Target, the large ribosomal subunit protein uL22 from Bacillota: MSRDELTKQRYKLVKKKPTHRKSNRPAILTKNEKKKLGIGKDEGRAILQYARISPSKVKIVIDLIRGKDLDEAYAIIRYTPKAASEILIKLLKSAEANAVNNNDLDRDKLYVAEAYANQGPTLKRIRPRARGSANRIRKRTSHISLVVRERE
Binder, a 71-residue minibinder, as it starts: DENFFPGLSEEERRDLMRFLRIQVRRIAEARDEELFEGFIGLYEDLMSEEIFERFYAHQLRLYEYFYRLSQ

Computed backbone of the complex, before any changes:
């Protein structure tokens, strides 16, 4: 079933599903409803929250790998500096495993279909200073998402 | 011919420089100056300020070359 067909079926299911809310928002599908419709079976998705890396650094690498075949994405990540590469290699492996092992997708057709990073909380610590220098220790975090799909 | 990565073996340095050239070409073909600055900036902490200035100049010449070549 194509992704467009899955989207259309999800829309129809949400329109028919009764809602307990008075808003116009579509109803949230249960796990069982998602399984019946095969939602998410055409992809491998992995998310890492609170990654200890700045969003600006990870976004650079994400921009390089978006749209690339899986093997090329791994090669790109391998040659980037260690802070980003270690995190992204693990996350991409998780997305691959979800696609191949859980959803029986063809590894040879996988590509990075979606990739994005959002800013997470900034971790700050206040430290006394002997002279009036500002404490500039900022520990930014990122919420990172990768989705792999089969090329058509 | 300058060795920007003296801690790497000759093979490792060759592979990394080839990788850099490939990515700079792609970025230049996409005309994405902001991505070029960010990508090359990923390597700033791996070398001294003096070496990085020459490294940046080297990569910028490649960017401009590929930019013009792809017109």
């Amino acid at each position: 079933m194509s992704r467009d067909e899955l989207t259309k079926q999800r829309y129809k299911l949400v329109k028919k599903k009764p809602t307990h809310r008075k808003s116009n928002r579509p109803a949230i599908l249960t796990k069982n409803e998602k399984k019946k419709l095969g939602i998410g079976k055409d992809e491998g998705r992995a998310i890492l929250q609170y990654a200890r890396i700045s969003p600006s650094k990870v976004k650079i690498v994400i921009d390089l790998i978006r749209g690339k075949d899986l093997d090329e994405a791994y090669a790109i990540i391998r040659y980037t500096p260690k802070a980003a590469s270690e995190i992204l290699i693990k996350l991409l492996k998780s997305a691959e495993a979800n696609a191949v092992n859980n959803n029986d997708l063809d590894r040879d057709k996988l590509y990075v279909a979606e990739a994005y990073a959002n800013q997470g909380p900034t971790l700050k610590r206040i430290r006394p200073r002997a002279r009036g220098s500002a404490n500039r220790i900022r520990k930014r975090t990122s919420h990172i998402s990768l989705v792999v799909r089969e090329r058509e | 011919d300058e060795n920007f990565f003296p801690g790497l073996s000759e093979e490792e340095r060759r592979d990394l420089m080839r990788f850099l050239r490939i990515q700079v070409r792609r970025i230049a073909e996409a005309r994405d100056e902001e991505l070029f600055e960010g990508f090359i900036g990923l390597y700033e902490d791996l070398m001294s300020e003096e070496i990085f200035e020459r490294f940046y100049a080297h990569q910028l010449r490649l960017y401009e070359y590929f930019y013009r070549l792809s017109q």

Where does the binder sit? It covers a patch of the target made mostly of helix residues (K57, I60, V61, D63, L64, E72, I76, Y79) with a few from loops (K68, T80, P81). The patch is mixed in character: I60, V61, L64, I76, Y79 and P81 offer greasy or aromatic surface, while K57, D63, K68 and E72 bring charge.

Two binder helices make the contacts. On helix 1, D15, L16 and F19 lie against the target's Y79, F19 also reaches I76, I27 meets L64, and R26 pairs with E72 while sitting close to the like-charged K68. On helix 2, L35 covers I60 and D63, F39 meets L64, L42 rests on K57, I60 and P81, and Y43 packs against P81 while its side chain hydrogen-bonds to the backbone of Y79.

Every structure and outcome here is computed, not measured: the effects on binding are predictions, drawn from scores given to modelled interfaces. Whether any of these designs really binds is unknown.

## Trial 1: Q23M/E34R

What happens when Q23 on binder helix 1 becomes M and E34 on helix 2 becomes R? In the parent sequence, Q23 only grazes the target's L64 and I76, and E34 has no steady contact with the target.

Prediction: the variant is predicted to boost binding, and both changes carry forward. M23 now packs against L64 and I76, while R34 still touches nothing steadily. Elsewhere, L35 gains L64, L46 gains P81, and R26 is no longer crowded by K68. A likely reason is that M, being nonpolar, suits the greasy L64 and I76 better than Q, though the two changes are not tested apart.

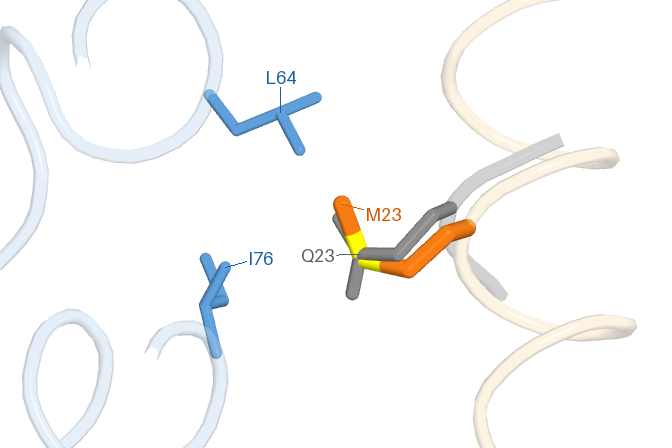
Close-up of Q23M with the old side chain in gray, the new one in orange and the target's L64 and I76 in blue. The close-ups each come from a single predicted structure, whose polar contacts are dashed; the text follows the consensus of the predictions, so the two can differ.

## Trial 2: E33R

What does swapping the negative E33 for a positive R do on binder helix 2? The old residue has no steady contact with the target.

Prediction: this change is expected to help binding, so it joins the parent sequence. R33 makes no steady contact either, and no other contact shifts. The benefit is therefore left unexplained by the contacts.

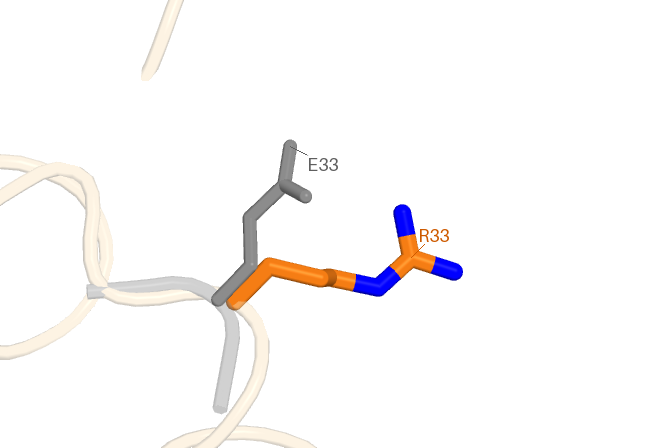
Close-up of E33R, where no target residue is close enough to be drawn.

## Trial 3: L35H

Can a polar ring replace the greasy side chain of L35 on binder helix 2? In the parent sequence, L35 packs against the target's I60 and L64.

Prediction: binding is expected to stay about the same, and the parent sequence keeps L35. H35 still packs on I60 and L64, adds D63, and hydrogen-bonds through its side chain to the backbone of I60. The binder's F39 also gains I60, but D45 loses its salt bridge with K57. Perhaps these gains and losses roughly cancel.

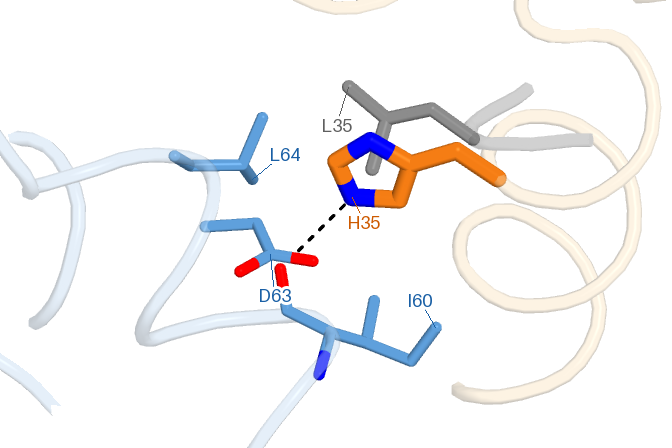
Close-up of L35H with the target's I60, D63 and L64.

## Trial 4: M23N

What if M23 on binder helix 1 becomes N, a shorter and polar residue? M23 packs against the target's L64 and I76.

Prediction: the variant is predicted to diminish binding severely, and M23 stays. The model no longer settles on a clear placement for the binder, so no new contacts can be read. The likely reason is polarity: N offers little to two greasy neighbors. As the only change made, it ties the loss to this position.

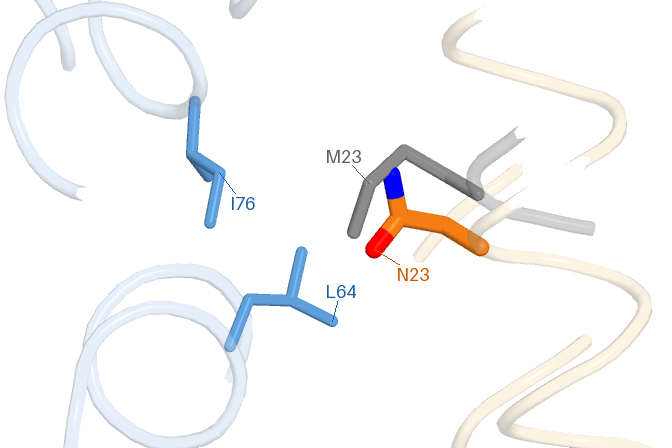
Close-up of M23N with the target's L64 and I76.

## Trial 5: G38Y

Is there room for a large aromatic side chain at G38 on binder helix 2? The glycine has only a light contact with the target's I60.

Prediction: Y38 is expected to hurt binding badly, and the parent sequence keeps G38. The predicted complex loses its definition, leaving no dependable contacts for Y38. Size is the probable cause, since G has no side chain and Y brings a bulky one to a place close to the target.

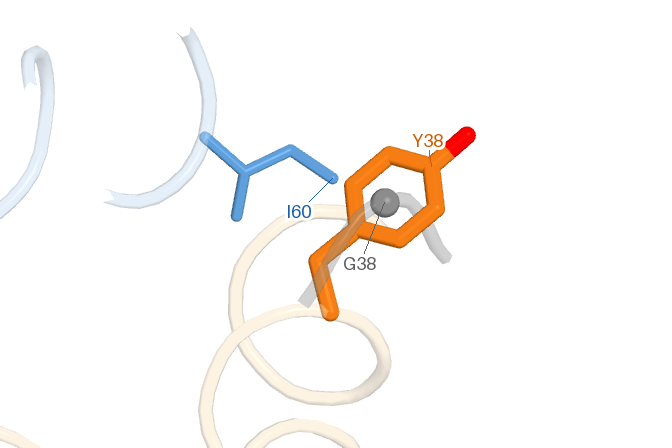
Close-up of G38Y with the target's I60.

## Trial 6: D15E/L42Y

How does the interface take two changes at once, one on each binder helix? D15 packs against the target's Y79, and L42 packs against K57, I60 and P81. E15 keeps the negative charge on a longer side chain, while Y42 trades a compact greasy residue for a larger aromatic one.

Prediction: together they are predicted to diminish binding by a wide margin, so neither is kept. The model is unsure how this variant would dock, and neither new residue has contacts that can be trusted. The larger Y may fit poorly where L42 sat, but this pair cannot show which change does the harm.

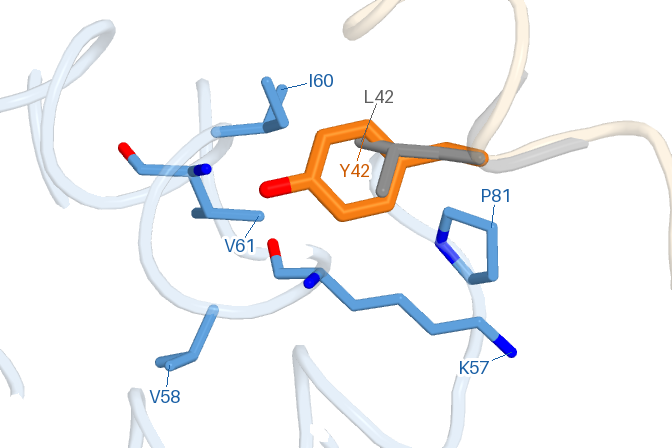
Close-up of L42Y, the variant laid onto the parent pose, with the target's K57, V58, I60, V61 and P81.

## Trial 7: L16P/R26N/F39H

What follows from changing three contact residues together? L16 on binder helix 1 packs against the target's Y79, R26 on the same helix forms a salt bridge with E72, and F39 on helix 2 packs against L64.

Prediction: the variant is expected to hurt binding heavily, and all three changes are dropped. No well-defined interface emerges from the model. One plausible reason is the loss of charge at position 26, since N cannot form a salt bridge with E72; P in a helix and H in place of F may matter as much. The three effects cannot be separated.

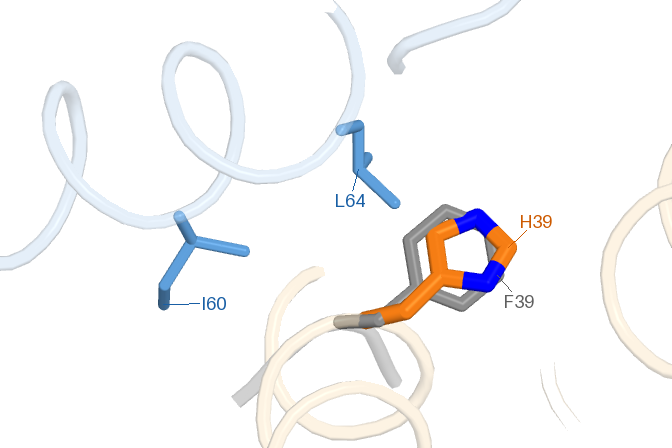
Close-up of F39H with the target's I60 and L64.

## Trial 8: D15N

What does D15 on binder helix 1 contribute through its charge? It packs against the target's Y79, and N is nearly the same size but neutral.

Prediction: N15 is predicted to boost binding, and it enters the parent sequence. It packs on Y79 just as D15 did, with no other contact altered. Since size hardly changes, the gain may come from removing a negative charge that had no partner on the target, though the contacts alone do not prove it.

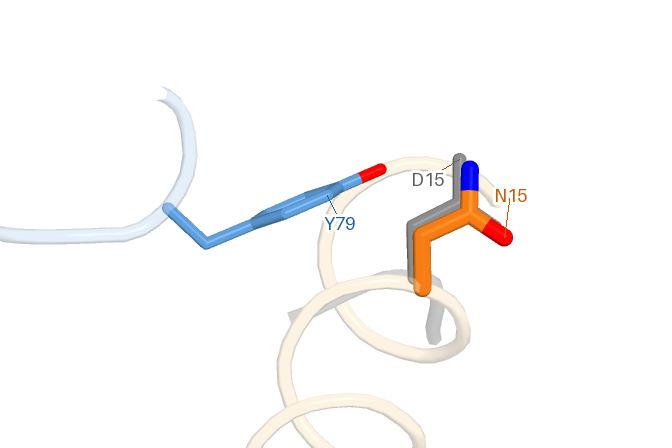
Close-up of D15N with the target's Y79.

## Trial 9: G38W

What does W, the largest of the standard side chains, do at G38 on binder helix 2? The glycine still only brushes the target's I60.

Prediction: a large loss of binding is expected, and G38 remains. The binder's position becomes uncertain in the model, so W38 has no reliable contacts. Bulk is again the likely problem, in line with what Y does at this position.

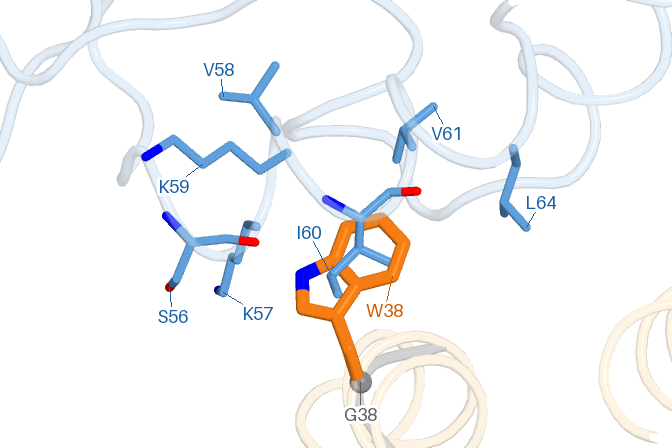
Close-up of G38W, the variant laid onto the parent pose, with the target's S56, K57, V58, K59, I60, V61 and L64.

## Trial 10: L42R/D45A

What if binder helix 2 gains a positive charge at position 42 and loses a negative one at position 45? L42 packs against the target's K57, I60 and P81, and D45 forms a salt bridge with K57.

Prediction: this variant is predicted to diminish binding strongly, and the parent sequence is unchanged. The modelled binder moves to a different pose, where the R42 side chain hydrogen-bonds to the backbone of K36 and the backbone of A45 hydrogen-bonds to that of T19. A likely factor is charge: R42 would bring a positive group toward K57 just as D45, its negative partner, is removed. The pair does not say which change matters more.

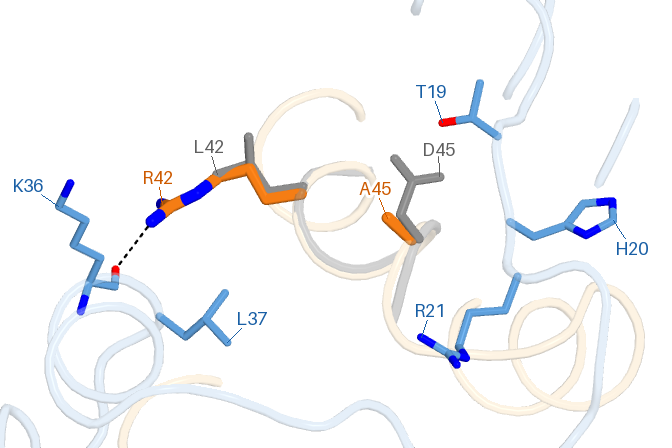
Close-up of L42R/D45A, the old binder laid onto the new pose, with the target's T19, H20, R21, K36 and L37.

## Trial 11: L42H

What happens when L42 on binder helix 2 changes alone, to H? The leucine packs against the target's K57, I60 and P81.

Prediction: H42 is expected to hurt binding severely, so L42 stays. The model gives no clear docking for the variant, and thus no contacts for H42. The more polar ring probably serves I60 and P81 less well than a greasy side chain. Here the loss does belong to position 42.

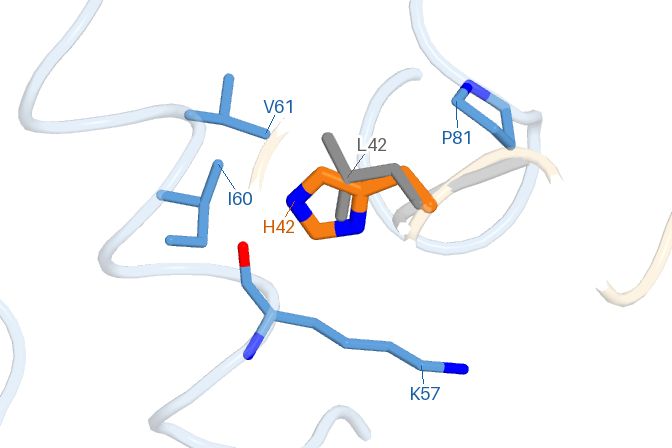
Close-up of L42H, the variant laid onto the parent pose, with the target's K57, I60, V61 and P81.

## Trial 12: F4Y/L20F/E44R

Can changes away from the contact surface matter? F4 in a loop, L20 on binder helix 1 and E44 on helix 2 all lack steady contact with the target.

Prediction: the three together are predicted to boost binding, and all are carried forward. Y4, F20 and R44 make no steady contact either. Two contacts even disappear: the salt bridge from D45 to the target's K57, and the packing of L46 on P81. The contacts do not explain the gain, nor can it be assigned to any one change.

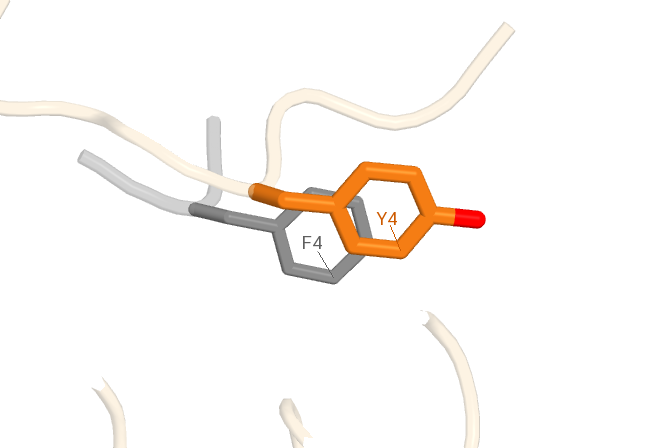
Close-up of F4Y, where no target residue is close enough to be drawn.

## Trial 13: F39N

What does F39 on binder helix 2 bring that a small polar residue cannot? It packs against the target's L64, and here N replaces it as the only change.

Prediction: N39 is expected to hurt binding greatly, and F39 is retained. The modelled interface is too uncertain to yield contacts. The likely reason is that N is smaller and polar, so it covers the greasy L64 poorly.

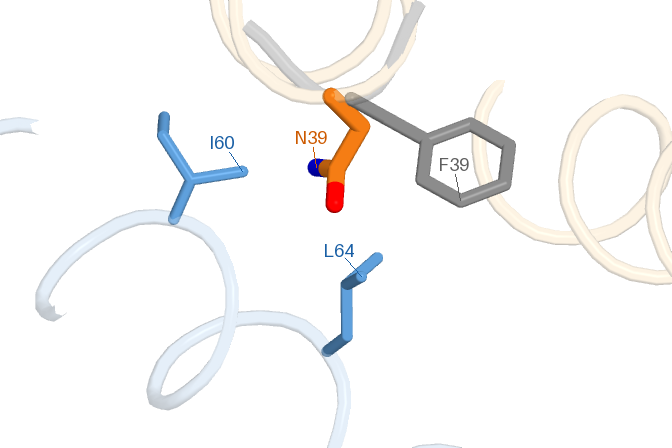
Close-up of F39N, the variant laid onto the parent pose, with the target's I60 and L64.

## Trial 14: M23L

Is any greasy side chain good enough at position 23 on binder helix 1? M23 packs against the target's L64 and I76, and L is also nonpolar, but branched and less extended.

Prediction: L23 is predicted to diminish binding greatly, so M23 stays. Yet L23 packs on the same two residues, L64 and I76. The difference in shape may matter, but the contacts do not account for so large a drop.

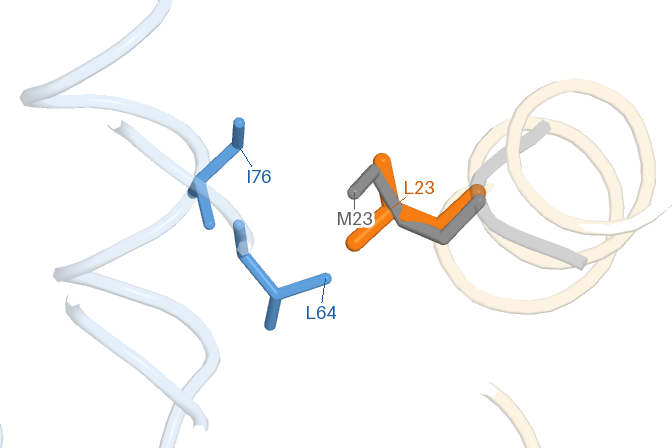
Close-up of M23L with the target's L64 and I76.

## Trial 15: N15R/F19H/L35F

How do three changes across both binder helices combine? N15 now barely meets the target's Y79, F19 packs against I76 and Y79, and L35 packs against D63 and L64.

Prediction: the combination is expected to hurt binding badly, and none of it is kept. The model finds no settled arrangement, so the new residues have no readable contacts. Swapping F19 for the more polar H may weaken the cover over I76, but the blame cannot be divided among the three.

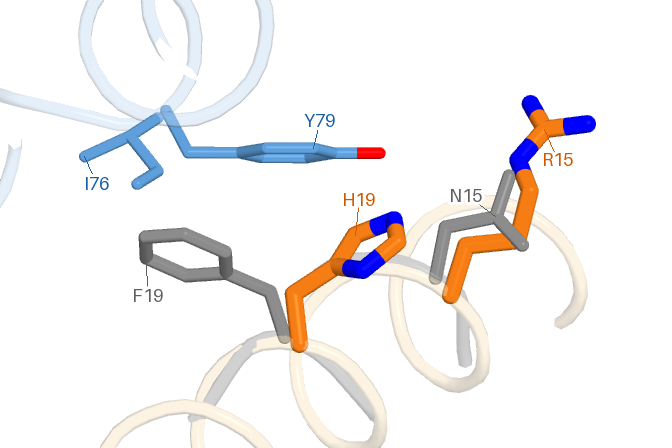
Close-up of F19H and N15R, the variant laid onto the parent pose, with the target's I76 and Y79.

## Trial 16: F19E/L35K/L46K

What if three greasy binder residues become charged? F19 on helix 1 packs against the target's I76 and Y79, L35 on helix 2 packs against D63 and L64, and L46 on helix 2 has a slight contact with P81.

Prediction: binding is predicted to fall sharply, and the parent sequence stands. No trustworthy interface is modelled for the variant. Placing charge against greasy residues such as I76 and L64 is the likely trouble, although the share of each change is unknown.

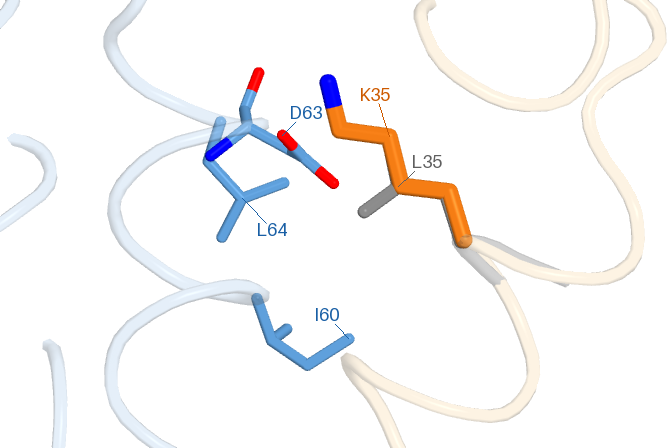
Close-up of L35K, the variant laid onto the parent pose, with the target's I60, D63 and L64.

## The best design

Which sequence comes out ahead? It is the parent sequence left by D15N, with F4Y/L20F/E44R added, and it is predicted to bind far better than the start. It differs from the start by F4Y, D15N, L20F, Q23M, E33R, E34R and E44R.

Best design: DENYFPGLSEEERRNLMRFFRIMVRRIAEARDRRLFEGFIGLYRDLMSEEIFERFYAHQLRLYEYFYRLSQ

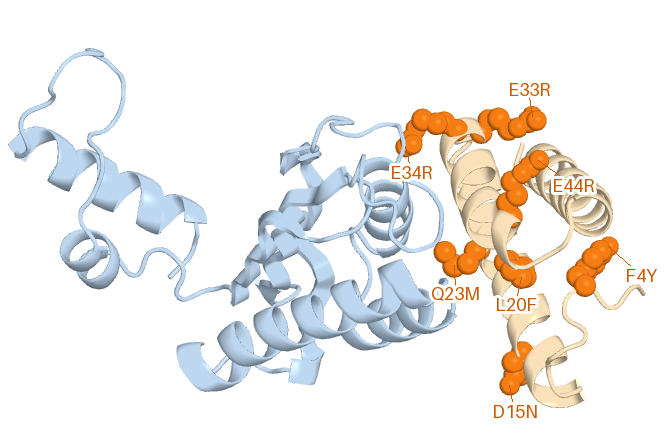
The whole final complex, with the target in pale blue, the binder in pale orange and the side chains that differ from the start as orange spheres.

## What this target wants from a binder

Which positions carry the interface? The predictions favor a greasy face from two helices. On helix 1, L16 and F19 cover Y79, F19 and M23 reach I76, and M23 and I27 meet L64. On helix 2, L35 and F39 cover L64, while L42 spans K57, I60 and P81. Y43 adds packing on P81 and a side-chain hydrogen bond to the backbone of Y79, and R26 pairs with E72. I27 and Y43 are never varied, so their importance is inferred from contacts alone.

What does each position need? Position 23 favors M over both N and L. Position 39 favors a large aromatic F over N, and position 42 favors L over H. Position 38 favors G, with no bulky side chain. Position 35 is more tolerant: H does about as well as L, while F and K appear only in losing combinations. Position 15 favors neutral N over D. The evidence for L16, F19 and R26 is weaker, because they change only alongside other residues.

What is best avoided? Polar replacements at 23, 39 and 42, and bulk at 38. The salt bridge from D45 to K57 seems dispensable, since the best design lacks it. Changes away from the contacts can also help, as E33R does alone, but the contacts give no rule for choosing them.